Mutations in a minibinder against a glutamine amidotransferase-like protein

A phenylalanine stood out from a helix in the middle of the site, between a hydrophobic patch of methionine, leucine and proline and a set of loops offering backbone hydrogen bonds. It belonged to the target, a type 1 glutamine amidotransferase-like domain-containing protein from Actinomycetota.

Target sequence: MAGPIALVGSGEYTDAMFDVDKHLLDGRPRRYVQIPTAAAPEGDGSLNHWISLGRRHAEKLDAEPVPLVVRTREDAEDPAFVEQLTAEAPGLIYFSGGNPLYVTETFRDTKLWAAIVQLWENGTALAGCSAGAMAFGGWVPDIRHPTKAGAPGLGLVPGLRVLPHFDKFLGRMPNLMLRPLLRPREGMRIVGIDEDTALVGDGHEWTVWGRSQVWLLDDGHRQGIPSGSAVTL

Starting minibinder, 83 residues: DELLRYLLSRDLSPERRRALERLPEVERRQGPSDSRYALALFFAFYAREHRVSDEDFREFVEAVAAGDESLDRTLSRYLSPFF

Every structure and outcome here was computed, and binding was never measured.

That phenylalanine was the target's F169. In the starting model, binder helix 3 lay across it and the hydrophobic patch, with helix 1 at the patch's edge. Helix 5 followed the target loop around P146 and T147, and the binder's C-terminal tail reached toward target G98. Throughout, positions up to 83 are the binder's and higher ones are the target's. Each mutant was made from the running best, initially the starting design, and compared with it.

Mutant 1. F82Y added a hydroxyl to a ring in the binder's tail that rested against target F169. The modelled interaction was essentially unchanged, and the mutation was not kept. Y82 still lay on F169, so the shared aromatic ring probably did the same job in both residues.

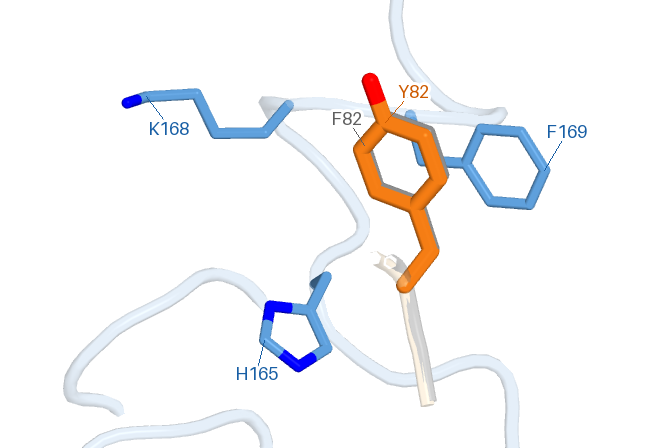
F82Y, with the old side chain in gray, the new one in orange, and target H165, K168 and F169 in blue. Each close-up shows one of several predicted models, with close polar atoms joined by dashes; a bond that most other predictions lack is treated as absent in the text.

Mutant 2. A38F and F42Y came together in helix 3, where A38 touched target P180 and L181, and F42 sat among F169, L170, M173 and L181. The modelled interface deteriorated, and the starting design stayed. The binder could no longer be placed reliably. Crowding at 38 or a hydroxyl in hydrophobic surroundings at 42 could have been responsible, but the two were not separated.

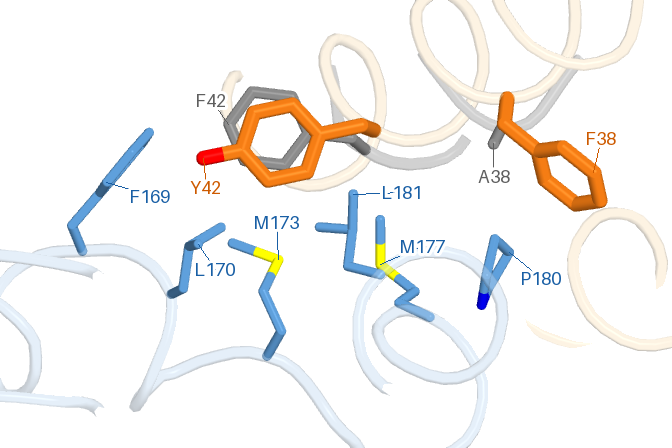
A38F and F42Y with target F169, L170, M173, M177, P180 and L181.

Mutant 3. D72L replaced a helix 5 aspartate that lay against target H145, P146 and T147, hydrogen bonding to both the side chain and backbone of T147. The modelled interaction got weaker, and the mutation was dropped. No dependable pose emerged. A leucine side chain cannot make those hydrogen bonds, which was the likely cost.

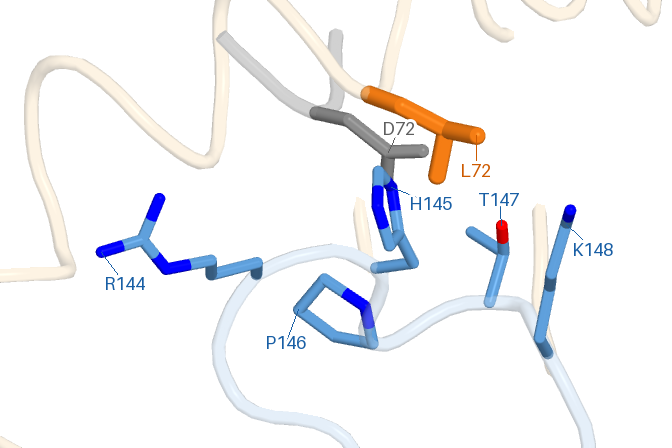
D72L beside the target loop from R144 to K148.

Mutant 4. E2L put a hydrophobic residue near the start of helix 1, where the glutamate leaned on target L176. The modelled interface came out about the same, so the running best stood. L2 made no lasting contact with the target, suggesting that this peripheral contact was worth little.

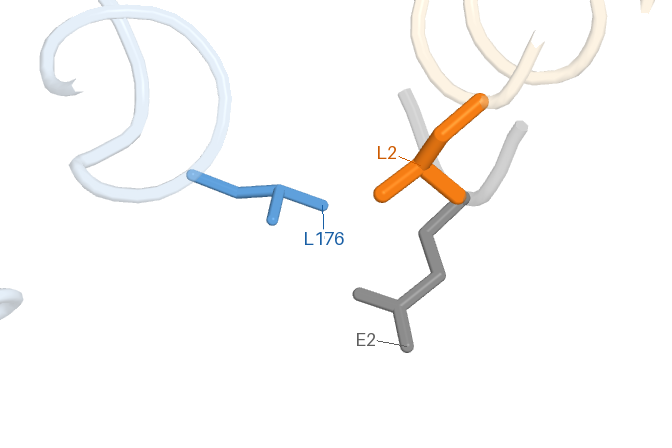
E2L near target L176.

Mutant 5. L3P was combined with F82Y. In helix 1, L3 had touched target L176 and M177, while F82 in the tail had touched F169. The modelled interface improved, and this double mutant became the running best. P3 kept only L176, and Y82 reached K168 as well as F169. Binder R36 took over from D68 in contacting target T147. Since F82Y alone had been neutral, the proline probably mattered, by itself or together with the tyrosine. Proline often suits the first turn of a helix, where its missing amide hydrogen costs little.

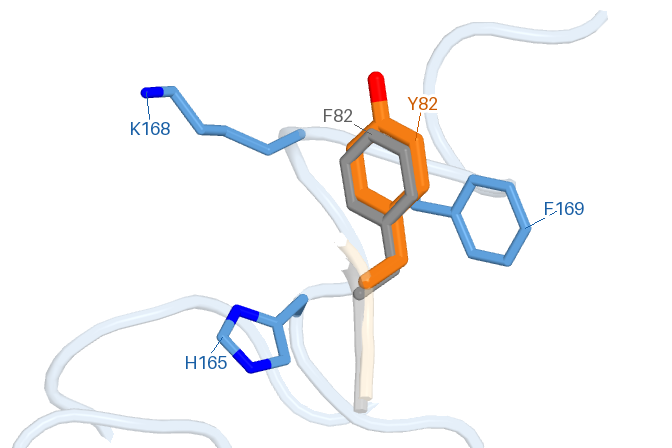
F82Y, one mutation of the pair, with target H165, K168 and F169.

Mutant 6. F83H changed the binder's last residue, whose ring nestled among target P100, M134, I143 and F169 while its backbone hydrogen bonded to G98 and S130. The modelled interaction got much weaker, and F83 stayed. The prediction gave no trustworthy placement, but a smaller, polar ring was presumably a poor match for this hydrophobic pocket.

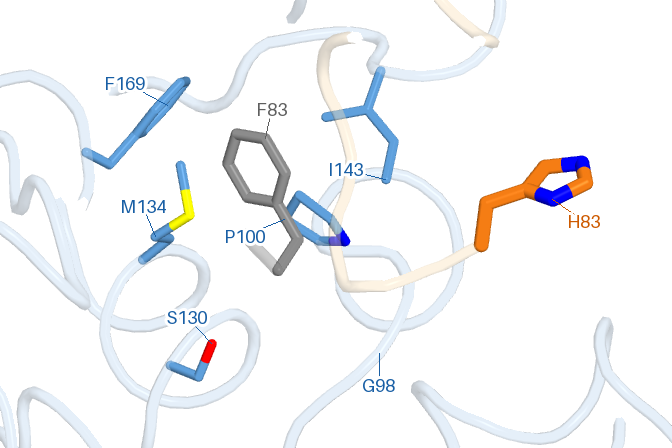
F83H laid onto the earlier design's pose, with target G98, P100, S130, M134, I143 and F169.

Mutant 7. L41W enlarged a helix 3 residue that only grazed target M177. The modelled interface deteriorated, and leucine was retained. W41 did settle against M177, and binder D68 regained T147, but binder E2, L7 and R36 lost their contacts with L176, M177 and T147, respectively. The bulky indole may have won its contact by displacing helix 1.

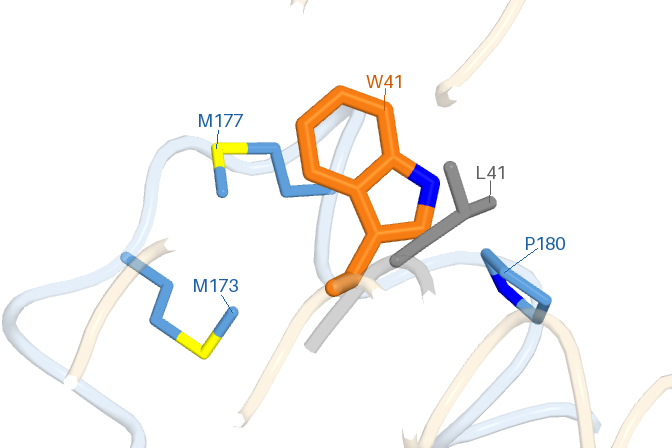
L41W with target M173, M177 and P180.

Mutant 8. P3A exchanged the helix 1 proline, which rested on target L176, for alanine. This made the modelled interaction weaker, and P3 remained. A3 merely brushed L176 and M177, although binder S35 gained a hydrogen bond to the T147 backbone. With both leucine and alanine faring less well in their designs, proline's compact, rigid ring seemed to suit the start of this helix.

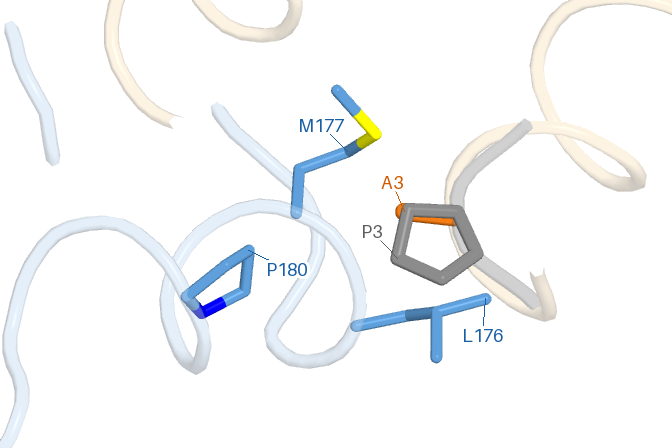
P3A beside target L176, M177 and P180.

Mutant 9. Y46F removed the hydroxyl from a helix 3 tyrosine that had no consistent contact with the target. The modelled interaction got stronger, and the mutation was carried forward. F46 now met target F169. Elsewhere, binder D68 replaced R36 against T147, and E2 left L176. Without a hydroxyl needing water or a partner, the ring could probably join the aromatic cluster around F169 more easily.

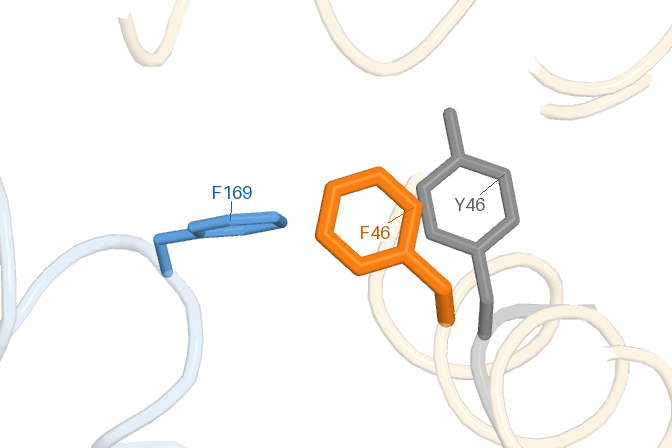
Y46F and target F169.

Mutant 10. Y6W placed a larger ring in helix 1, where the tyrosine lay across target P174, L176 and M177. The modelled interface deteriorated, leaving the running best unchanged. W6 held L176 and M177 but lost P174, while binder E2 returned to L176 and R36 replaced D68 at T147. The indole may have matched this surface less well, though the contacts gave only a thin explanation.

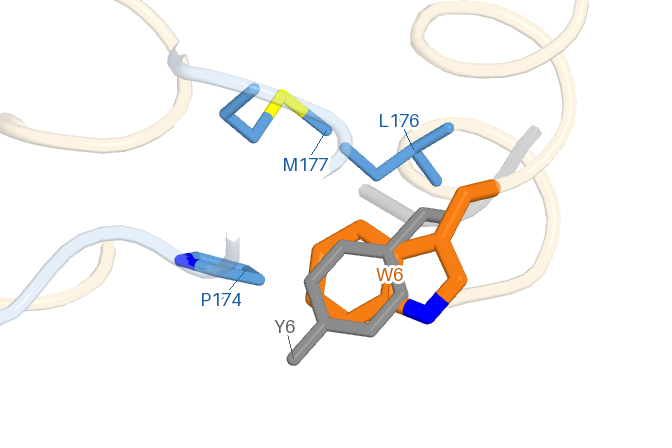
Y6W with target P174, L176 and M177.

Mutant 11. F46D put a carboxylate in place of the helix 3 ring that touched target F169. The modelled interaction got weaker, so F46 was kept. D46 found no stable partner on the target. Binder E2 regained L176, but target R172 lost its contact with binder F45 and its salt bridge with E49. Together with the tyrosine result, this suggested that position 46 favored a wholly nonpolar side chain.

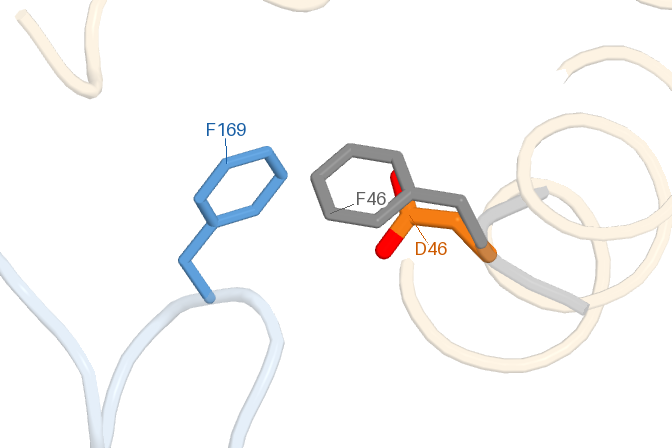
F46D and target F169.

Mutant 12. L79I moved the branch point of a helix 5 side chain lying against target P146 and F169. The modelled interface improved, giving a new running best. I79 kept F169 and traded P146 for I143, and binder S76 gained a hydrogen bond to the I143 backbone. The two side chains are the same size, so shape was the likely cause, perhaps letting helix 5 sit closer to that part of the loop.

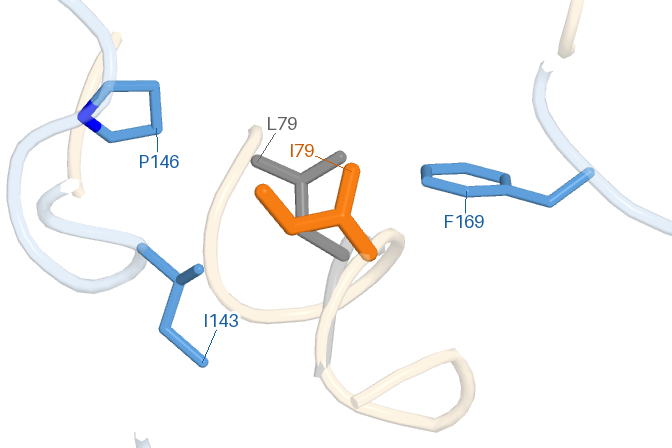
L79I among target I143, P146 and F169.

Mutant 13. L41P introduced proline within helix 3, at the leucine that lightly touched target M177. The modelled interface deteriorated sharply, and the mutant was discarded. P41 skimmed M173 and M177, binder Y6 lost L176, and I79 gained P146. Such small shifts did not explain so large an effect. More likely, a mid-helix proline strained the helix carrying F42, F45 and F46.

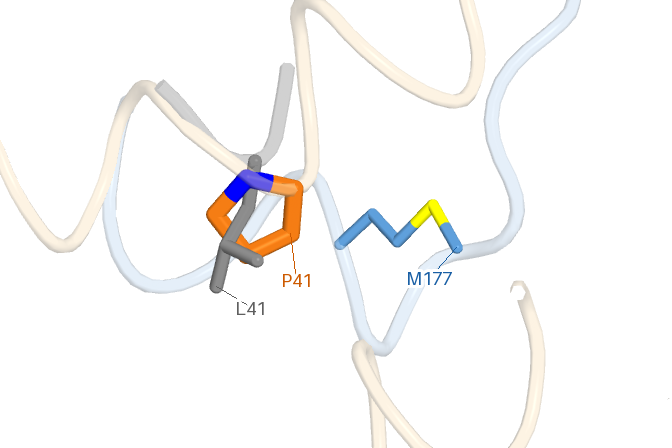
L41P near target M177.

Mutant 14. F83V put a small aliphatic side chain in place of the terminal ring, which contacted target P100, M134, I143 and F169. The modelled interaction got weaker, and the running best held. V83 kept the backbone hydrogen bonds to G98 and A131, added one to S130, and still touched P100, M134 and I143, while binder I79 gained P146. However, valine fell short of F169. Taken with histidine, this implied that the pocket needed both hydrophobicity and reach.

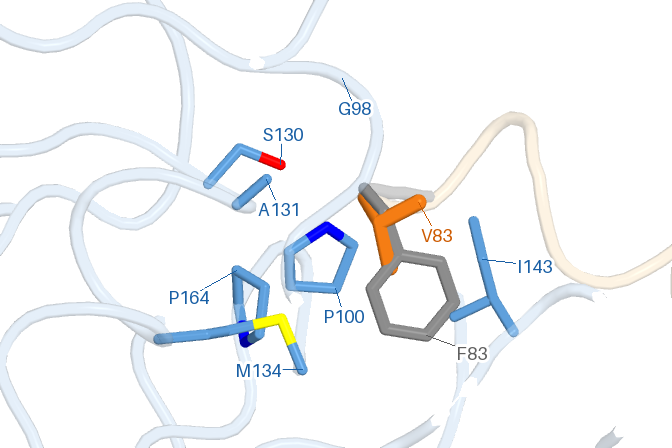
F83V with target G98, P100, S130, A131, M134, I143 and P164.

Mutant 15. L39A shortened a helix 3 leucine that spanned target P146 and T147 on one side and L181 on the other. The modelled interface deteriorated, and L39 stayed. Alanine made no persistent target contact and nothing else shifted, so the lost packing was the probable cause.

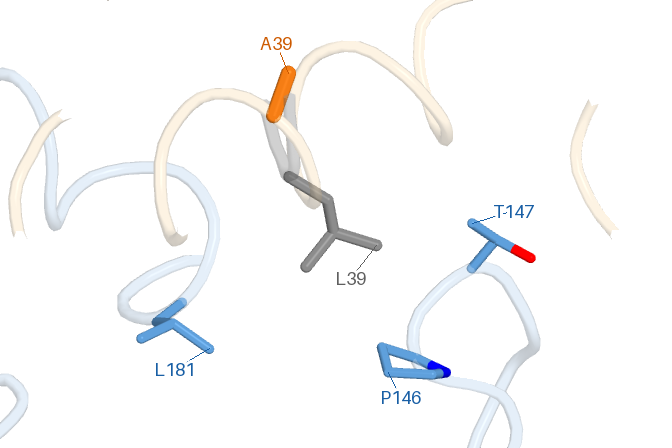
L39A with target P146, T147 and L181.

Mutant 16. A38T added a small, branched side chain in helix 3, where alanine touched target P180. The modelled interaction got stronger, and this mutant took over as the running best. T38 reached both P180 and L181. Along the same helix, L41 and F42 gained target M177 and F45 gained L176, whereas in helix 1, Y6 lost P174 and M177 and L7 lost M177. Threonine may have filled a small gap and seated helix 3 more fully, outweighing the losses from helix 1.

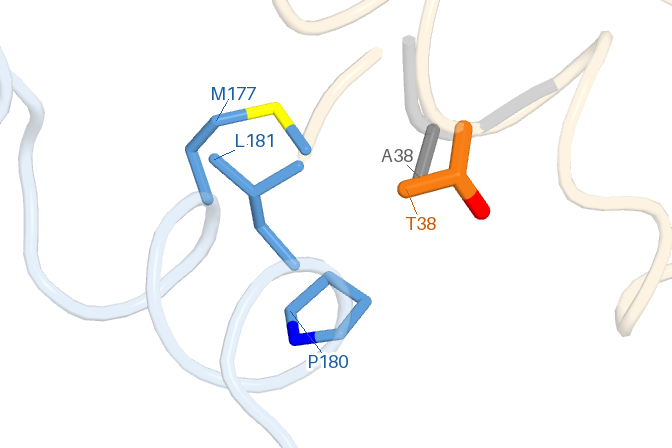
A38T beside target M177, P180 and L181.

Mutant 17. P81R and F83W altered the tail together. P81 had only brushed target H165, while F83 occupied the pocket of P100, M134, I143 and F169, with backbone hydrogen bonds to G98 and A131. The modelled interaction got far weaker, and neither mutation was kept. The binder's position was too uncertain to read contacts. Tryptophan may have overfilled the pocket, or losing proline may have loosened the tail, but neither could be singled out.

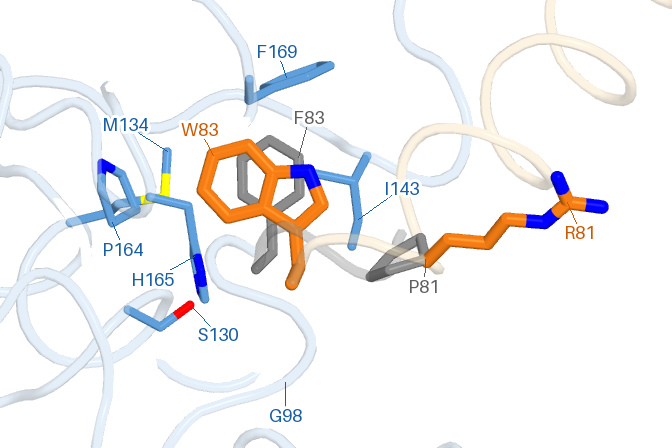
P81R and F83W with target G98, S130, M134, I143, P164, H165 and F169.

Mutant 18. E49A trimmed a helix 3 glutamate that lay against target R172. The modelled interface showed no appreciable change, and E49 remained. A49 still touched R172 and hydrogen bonded to it through its backbone, so the negative charge appeared dispensable in this design.

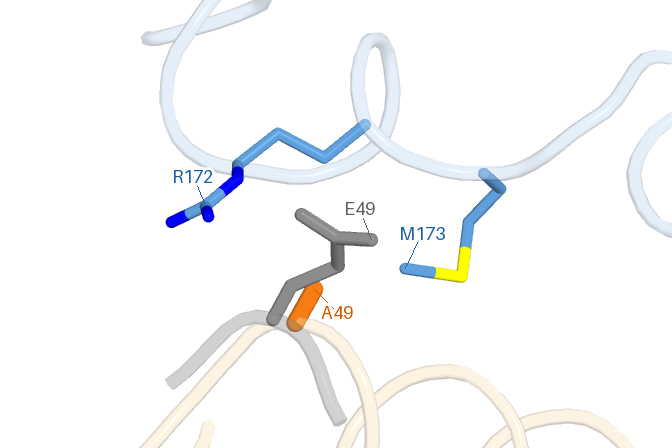
E49A with target R172 and M173.

The best design overall was mutant 16, carrying L3P, A38T, Y46F, L79I and F82Y. Its modelled interface was greatly improved over the start and was predicted with confidence.

Final sequence: DEPLRYLLSRDLSPERRRALERLPEVERRQGPSDSRYTLALFFAFFAREHRVSDEDFREFVEAVAAGDESLDRTLSRYISPYF

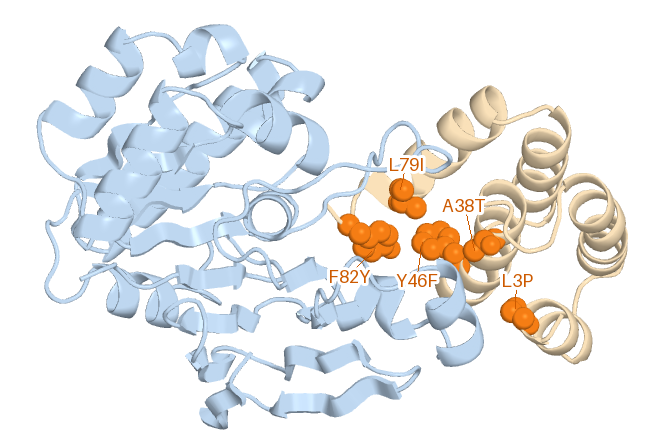
The whole final complex, with the target in pale blue, the binder in pale orange, and side chains that differ from the start as orange spheres.

The predictions favored a binder that surrounded target F169 with nonpolar and aromatic side chains, here F42, F46, I79, Y82 and F83. Phenylalanine did best of the residues tried at 46 and at 83, where it filled a hydrophobic pocket while its backbone paired with target G98 and A131. Isoleucine was preferred to leucine at 79, and either phenylalanine or tyrosine served at 82. Across the target patch from M173 to L181, the favored arrangement was an unbroken helix 3 presenting F42 and F45, with a modestly sized threonine at 38. The target loop around P146 and T147 called for both leucine-sized packing from binder position 39 and a hydrogen-bonding aspartate at 72. Proline suited position 3, while positions 2 and 49 tolerated the changes tried.

The predictions went against polar residues at 46 and 83, smaller side chains at 39 and 83, a hydrophobic replacement at 72, tryptophan at 6 or 41, and proline inside helix 3.